The binder covers a largely helical surface of a hemerythrin HHE cation binding domain-containing protein from Micromonosporaceae. Leucines, a tryptophan and a tyrosine form a hydrophobic patch there, bordered by charged side chains and loops.

Target sequence: MVTGPIQQPSTVSPAARPPAARRPLLPGDVPALVRALAVPVREPGWRDALSHRLGPVRHGFAEHVRLTEGPTGLYAELRHQAPRLDRGVRLLTREHALIVAALAALQHAVERPEVAAEELHGRIGELLRALHRHRQRGADLLWEAYQADLGGED

Starting binder, a 70-residue minibinder: MTDEERRLELIRMAKARAKELIEAIDANPDLGVELMRDDLRVLRVGRRLKRGDPGVDFKEAQDVIENPGR

Computed backbone of the complex, before any changes:
């Protein structure tokens, strides 16, 4: 019997499962929305650019909500697999409602010419921070699931 | 290799893969919901293996761990 060389792990190399290259972003994924909202406020026409981007951004976030909160969505799967994380899922769901409302308010504000550019910039900044925190909380919840299910002592 | 030895090996593989996926998600803002779903698929298989669920097929479990996006 050949004690196969330990080097045979090359058949399980990272090339078989590179994490980033196999899953393109969906339009409703948080990073795509962050890029769409990052309008350079110092360029001429930035207000018009923001106004034109908000429709697609709002539709993309609605898709994110369906992909997470829907009956077969990420949050339904998480609750079924890790019921102890239900509180974290409820917090993420609440953040969805807050972000939806903030996007709607931003759309309304950008369509009113009397709203100052500095106010719009502040609202965009708040939205970007909320989107980044939302993504971080989602990742933190996955870490919690990992620690509870696999990360303990074997 | 015994079935118990194979089960323990698959648990180690699931742990490593899930950690790799979460670290990638945490470190890279360009990754999204579908990769998080891939991570949950690996976690589900790993938990079933740790609990000793009798319905777990080791070959199917390995396939999910190695290719959670199908």
């Amino acid at each position: 019997m050949v004690t196969g060389p330990i080097q045979q792990p090359s058949t399980v190399s990272p090339a078989a499962r590179p994490p980033a290259a196999r899953r393109p972003l969906l339009p409703g994924d948080v990073p795509a929305l962050v890029r769409a909202l990052a309008v350079p406020v110092r360029e001429p026409g930035w207000r018009d650019a923001l106004s034109h981007r908000l429709g697609p951004v709002r539709h993309g976030f609605a898709e994110h909500v369906r992909l997470t909160e829907g009956p077969t969505g990420l949050y339904a799967e998480l609750r079924h697999q890790a019921p102890r994380l239900d509180r974290g899922v409820r917090l993420l769901t609440r953040e969805h409602a807050l972000i939806v409302a903030a996007l709607a308010a931003l759309q309304h504000a950008v369509e009113r010419p009397e709203v100052a550019a500095e106010e719009l910039h502040g609202r965009i900044g708040e939205l970007l921070r909320a989107l980044h925190r939302h993504r971080q909380r989602g990742a933190d919840l996955l870490w919690e699931a990992y620690q509870a299910d696999l990360g303990g002592e074997d | 290799m015994t079935d118990e030895e194979r089960r323990l090996e698959l648990i180690r593989m699931a742990k490593a893969r899930a950690k790799e996926l979460i670290e990638a998600i945490d470190a890279n803002p360009d990754l999204g919901v579908e990769l998080m779903r891939d991570d949950l698929r690996v976690l589900r298989v790993g938990r079933r293996l740790k609990r000793g669920d009798p319905g777990v097929d080791f070959k199917e479990a390995q396939d999910v761990i190695e290719n959670p996006g199908r």

The binder's first helix lays A18, K19 and I22 against target Y146, with the latter two also reaching W143. Its second helix sets M36 and L40 against target L74 and L142, and the connecting loop hydrogen-bonds to target R135. All structures and binding changes here are computational predictions, not experimental observations. Each design is made from, and compared with, the best one so far, called the incumbent.

## L21→F

With L21→F, the binder is predicted to bind far more weakly. L21, in the first helix, only grazes target P19, and the phenylalanine variant cannot be placed reliably on the target. So light a contact does not explain the loss, though the larger ring may disturb the binder's own packing. The starting design remains the incumbent.

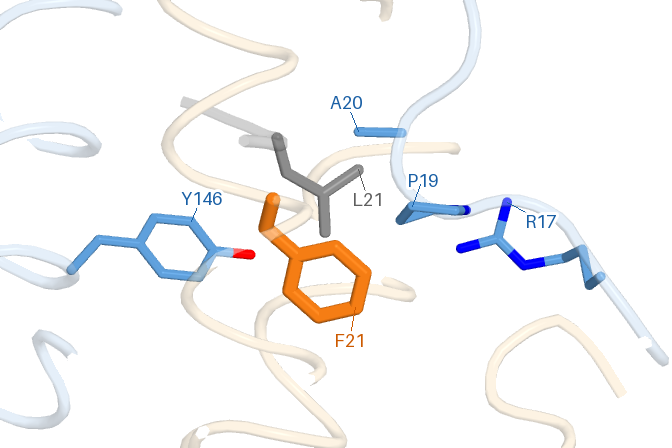
L21→F is shown with the old side chain in gray, the new one in orange, and target R17, P19, A20 and Y146 in blue. These views use one predicted model apiece and draw its polar contacts as dashes; some don't hold up in repeat predictions, and the text doesn't count them.

## E23→P/N67→F

The modelled interface deteriorates sharply under E23→P/N67→F. In the incumbent, first-helix E23 rests against target W143, while loop residue N67 has no lasting target contact. The variant has no dependable binding mode. Proline lacks the amide hydrogen that helical bonding needs, which makes it a plausible but unisolated cause. Neither edit is kept.

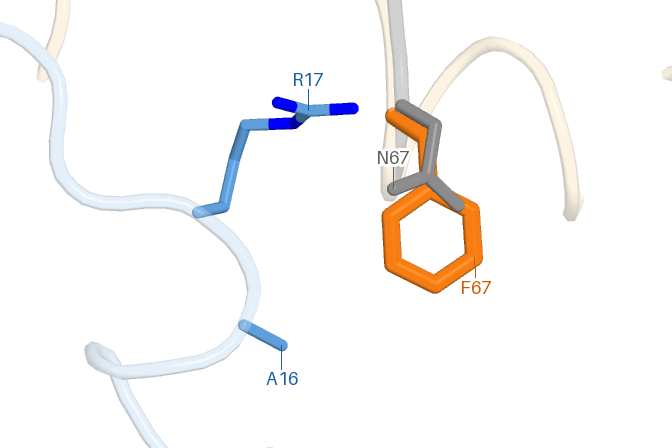
N67→F is shown near target A16 and R17, with the variant overlaid on the incumbent's pose.

## L21→Y/G32→L

L21→Y/G32→L is predicted to bind much worse and is set aside. Binder L21 brushes target P19, and G32 in the connecting loop brushes target L25 and D29; after the edits, the binder's placement is uncertain. Both aromatic replacements at position 21 accompany large losses, suggesting that a ring fits poorly, although replacing glycine could also strain the loop.

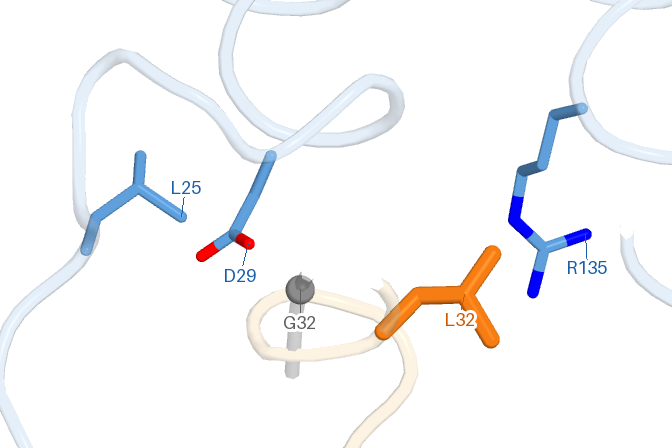
G32→L is shown with target L25, D29 and R135.

## I22→A/E23→K

Predicted binding is far weaker with I22→A/E23→K. Binder I22 nestles among target L142, W143 and Y146, and its neighbour E23 also meets that tryptophan. No trustworthy complex emerges for the variant. Alanine probably leaves the hydrophobic patch underfilled, but the charge reversal next door may contribute. The incumbent stands.

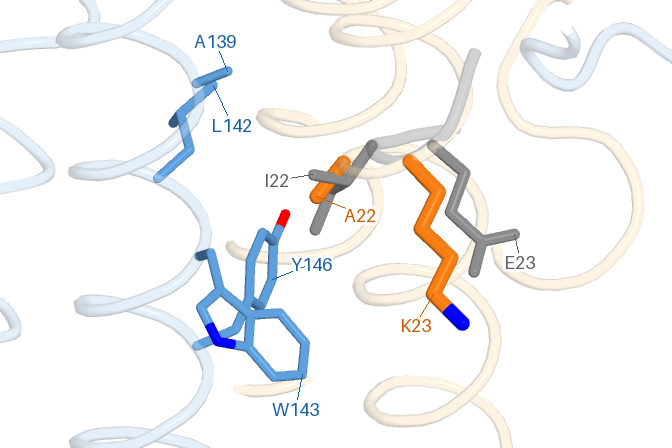
I22→A/E23→K is shown with target A139, L142, W143 and Y146.

## M36→E/D38→Q

The second-helix pair M36→E/D38→Q makes the modelled interface deteriorate severely. Binder M36 lies against target L74 and L142, and D38 forms a salt bridge with target R23. The new contacts cannot be assigned reliably. Burying a carboxylate among leucines is generally costly, and neutral glutamine cannot form a salt bridge, so either edit could be responsible. Both are dropped.

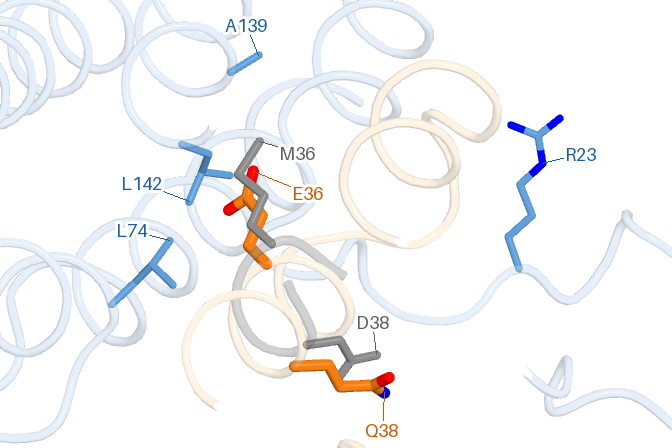
M36→E/D38→Q is shown with target R23, L74, A139 and L142.

## L40→F/G69→Y

The design carrying L40→F/G69→Y is predicted to bind far worse. Second-helix L40 sits among target L74, E77, L78 and L142 and makes a backbone hydrogen bond with target Q81. G69, near the binder's end, only skims target R23. The variant finds no convincing position and is discarded. L40's central location makes its edit the likelier cause, though this pair cannot establish that.

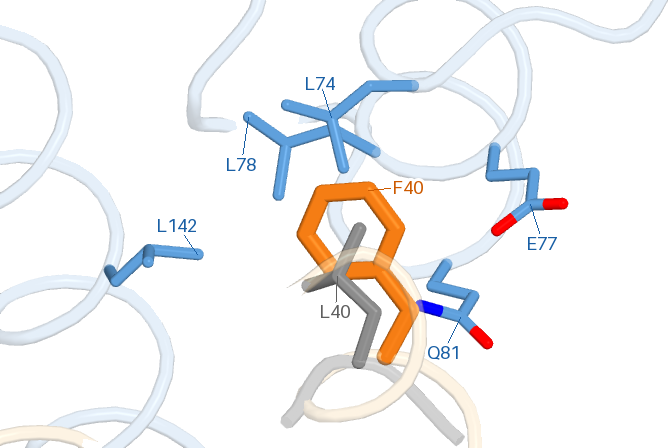
L40→F is shown among target L74, E77, L78, Q81 and L142, with the variant overlaid on the incumbent's pose.

## I22→W

I22→W alone is predicted to bind much more weakly. Where isoleucine spans target L142, W143 and Y146, tryptophan retains only W143. The binder shifts, losing E23's contact with target W143, D30's salt bridge to target R35 and L31's backbone hydrogen bond with target R135. The indole appears too bulky to sit where isoleucine does, and I22 stays.

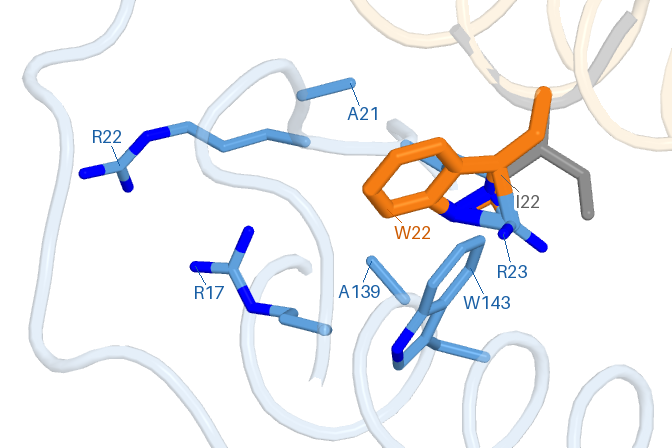
I22→W is shown with target R17, A21, R22, R23, A139 and W143, with the old binder overlaid on the new pose.

## R44→Y/G46→I

Under R44→Y/G46→I, the modelled interface deteriorates greatly. In the second helix, R44 pairs with target E77 and leans on Q81, while G46 lightly touches target L150. The variant's arrangement is unresolved. Tyrosine removes the positive charge, and isoleucine adds branched bulk where there may be little room; either could matter. Neither is carried forward.

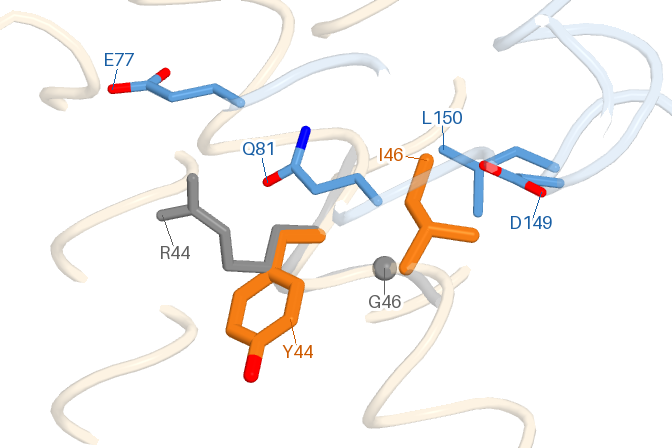
R44→Y/G46→I is shown with target E77, Q81, D149 and L150, with the variant overlaid on the incumbent's pose.

## I22→A/D30→S

I22→A/D30→S is predicted to bind far worse, leaving the incumbent in place. The edits trim the side chain that covers target L142, W143 and Y146 and remove the loop charge that pairs with target R35. No reliable placement results. Alanine at 22 now accompanies a large loss with two different partners, which implicates it without isolating it.

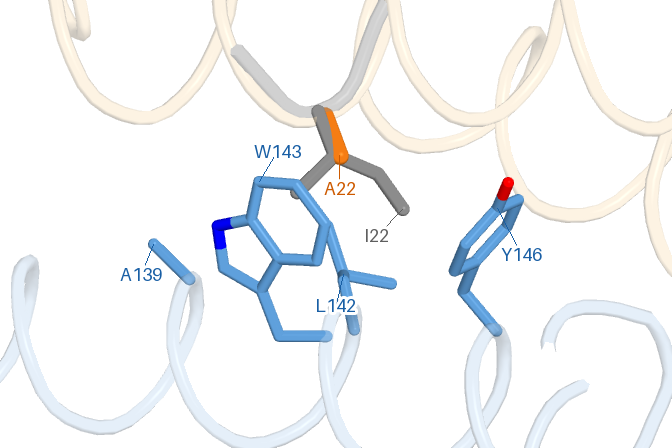
I22→A is shown with target A139, L142, W143 and Y146, with the variant overlaid on the incumbent's pose.

## D30→E/E34→D

With D30→E/E34→D, predicted binding is much weaker. Loop residue D30 forms a salt bridge with target R35, while second-helix E34 forms one with target R23 and also lies against L26. The variant's contacts are uncertain. Because both charges are preserved, altered reach or aspartate's lower helix propensity may be responsible. The pair is not retained.

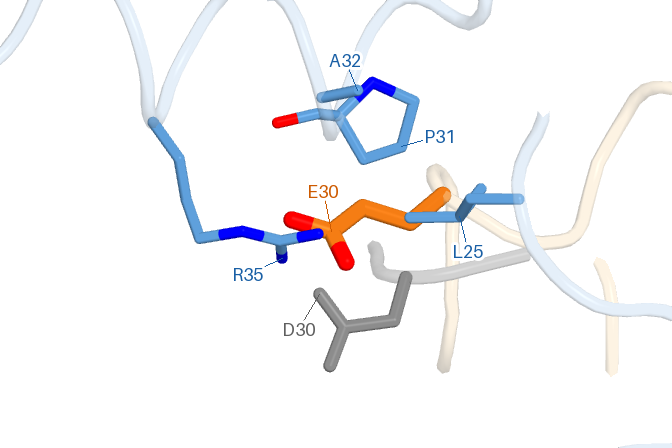
D30→E is shown with target L25, P31, A32 and R35, with the variant overlaid on the incumbent's pose.

## A18→I/N28→S

A18→I/N28→S is predicted to bind worse. First-helix position 18 meets target Y146 with either side chain, but loop position 28 goes from a backbone hydrogen bond with target R135 to a glancing contact. The binder moves, and its E23, D30 and L31 lose their respective interactions with target W143, R35 and R135. Added bulk at 18 might drive the movement, but the edits are not separated. The incumbent holds.

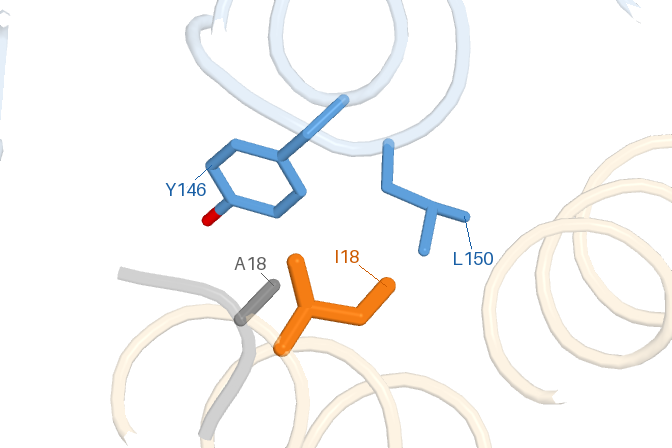
A18→I is shown with target Y146 and L150.

## L40→F

On its own, L40→F makes the modelled interface deteriorate drastically. Leucine's fit among target L74, E77, L78 and L142 gives way to a complex with no well-defined arrangement. This edit therefore suffices for a large loss without G69→Y. The site seems to select for shape as well as hydrophobicity, and leucine is retained.

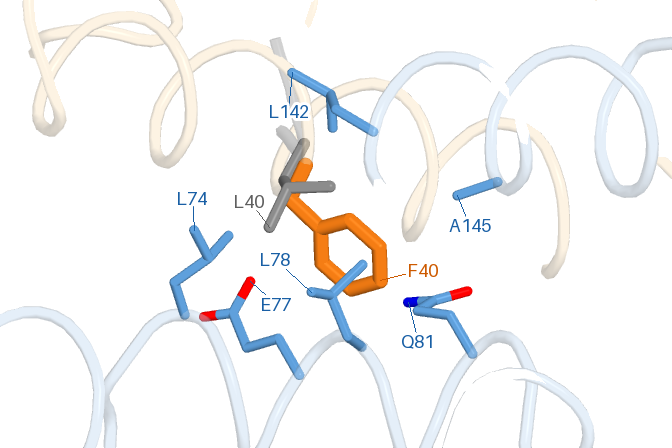
L40→F is shown with target L74, E77, L78, Q81, L142 and A145.

## I22→K/D26→N

The first-helix pair I22→K/D26→N is predicted to bind far more weakly. Asparagine removes a negative charge close to target D140, which should ease repulsion, but lysine brings a charge to the position facing target L142, W143 and Y146. The variant cannot be positioned with confidence. Losing isoleucine is the likelier cause, in line with the other replacements at 22. Neither edit survives.

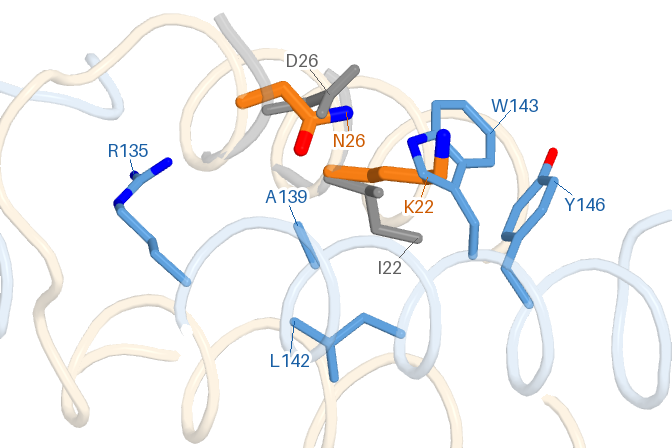
I22→K/D26→N is shown with target R135, A139, L142, W143 and Y146, with the variant overlaid on the incumbent's pose.

## D26→R

With D26→R, the binder is predicted to bind more tightly. Aspartate places a like charge near target D140, whereas arginine forms a salt bridge with it and lies against target W143. Turning repulsion into attraction plausibly outweighs two losses elsewhere: binder E23's contact with target W143 and binder K50's salt bridge to target D154. This design becomes the incumbent.

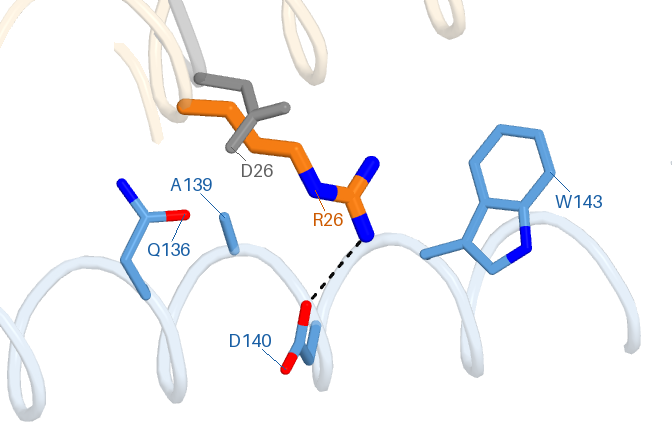
D26→R is shown with target Q136, A139, D140 and W143.

## N28→S/R44→K

The modelled interface improves when N28→S/R44→K is added. Loop position 28 trades its backbone hydrogen bond with target R135 for a faint contact. Binder R44 only brushes target E77 and Q81 in this incumbent, and K44 brushes Q81 alone.

As the binder shifts, R26 gains a backbone hydrogen bond with target R135 and settles against Q136 and A139. Binder D30 and D38 lose their salt bridges to target R35 and R23, and binder L31 loses its hydrogen bond with target R135. Closer seating of R26 may explain the gain. Neither edit can take sole credit, and N28→S also occurs in the poorer design with A18→I. Both join the incumbent.

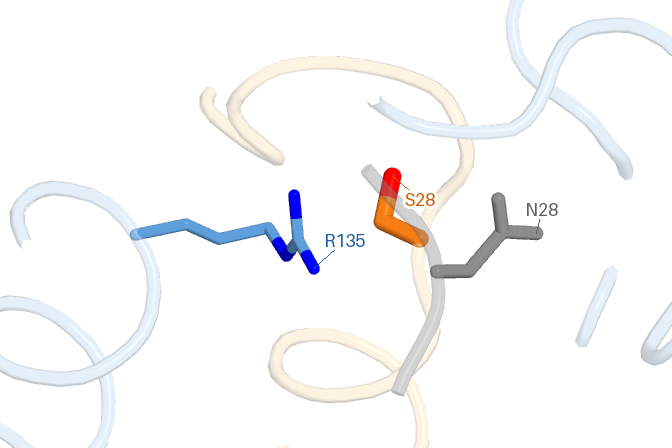
N28→S is shown beside target R135, with the old binder overlaid on the new pose.

## G32→A/D39→V

G32→A/D39→V is predicted to bind better. Second-helix D39 scarcely reaches target L142, whereas valine rests against it, plausibly extending the hydrophobic face and removing an ill-placed charge. Loop position 32 has no consistent target contact before or after, though alanine could stiffen the loop. The binder shifts again, and R26 loses its backbone hydrogen bond with target R135. Both edits are kept, their separate contributions unknown.

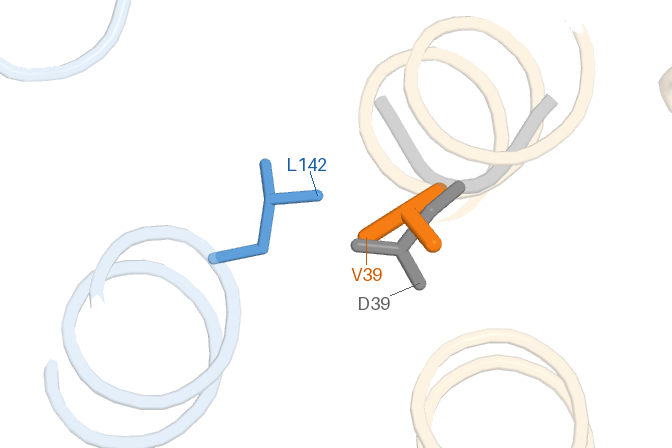
D39→V is shown beside target L142.

## The resulting design

The best design overall carries D26→R/N28→S/G32→A/D39→V/R44→K. It is predicted to bind far better than the start, and its interface is modelled with confidence.

Final sequence: MTDEERRLELIRMAKARAKELIEAIRASPDLAVELMRDVLRVLKVGRRLKRGDPGVDFKEAQDVIENPGR

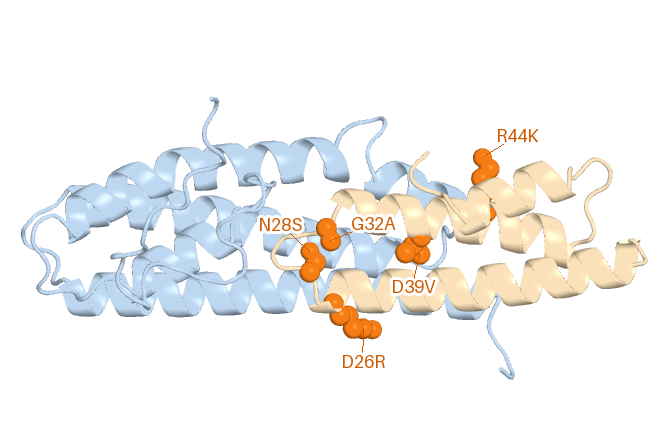
The whole final complex is shown with the target in pale blue, the binder in pale orange and the side chains that differ from the start as orange spheres.

## What this target wants

The predictions favor medium-sized, nonaromatic hydrophobic side chains at the centre. Binder I22 covers target L142 and W143; binder M36, V39 and L40 converge on target L142, with M36 and L40 also reaching L74. Binder L43 extends this face to target A145, Y146 and L150, while binder A18 and K19 flank the tyrosine. The evidence is firmest for isoleucine at 22 and leucine at 40, where single edits to aromatics cause large predicted losses.

Around that centre, the predictions favor positive charges opposite the target's aspartates. Binder R26 pairs with target D140, a choice supported by a single edit. Binder K15 and R47 pair with target D154 and D149, although neither is varied. In the final connecting loop, S28 and D30 make backbone hydrogen bonds with target R135, and L31 tucks against target F61, H64 and L131. The starting salt bridges to target R23 and R35 appear dispensable once the binder shifts.

The predictions argue against aromatic bulk at binder positions 21, 22 and 40, and against a negative charge at 26. Paired edits add more tentative warnings against shrinking or charging 22, putting proline in the first helix, and placing an acid at 36 or 39 beside the target's leucines.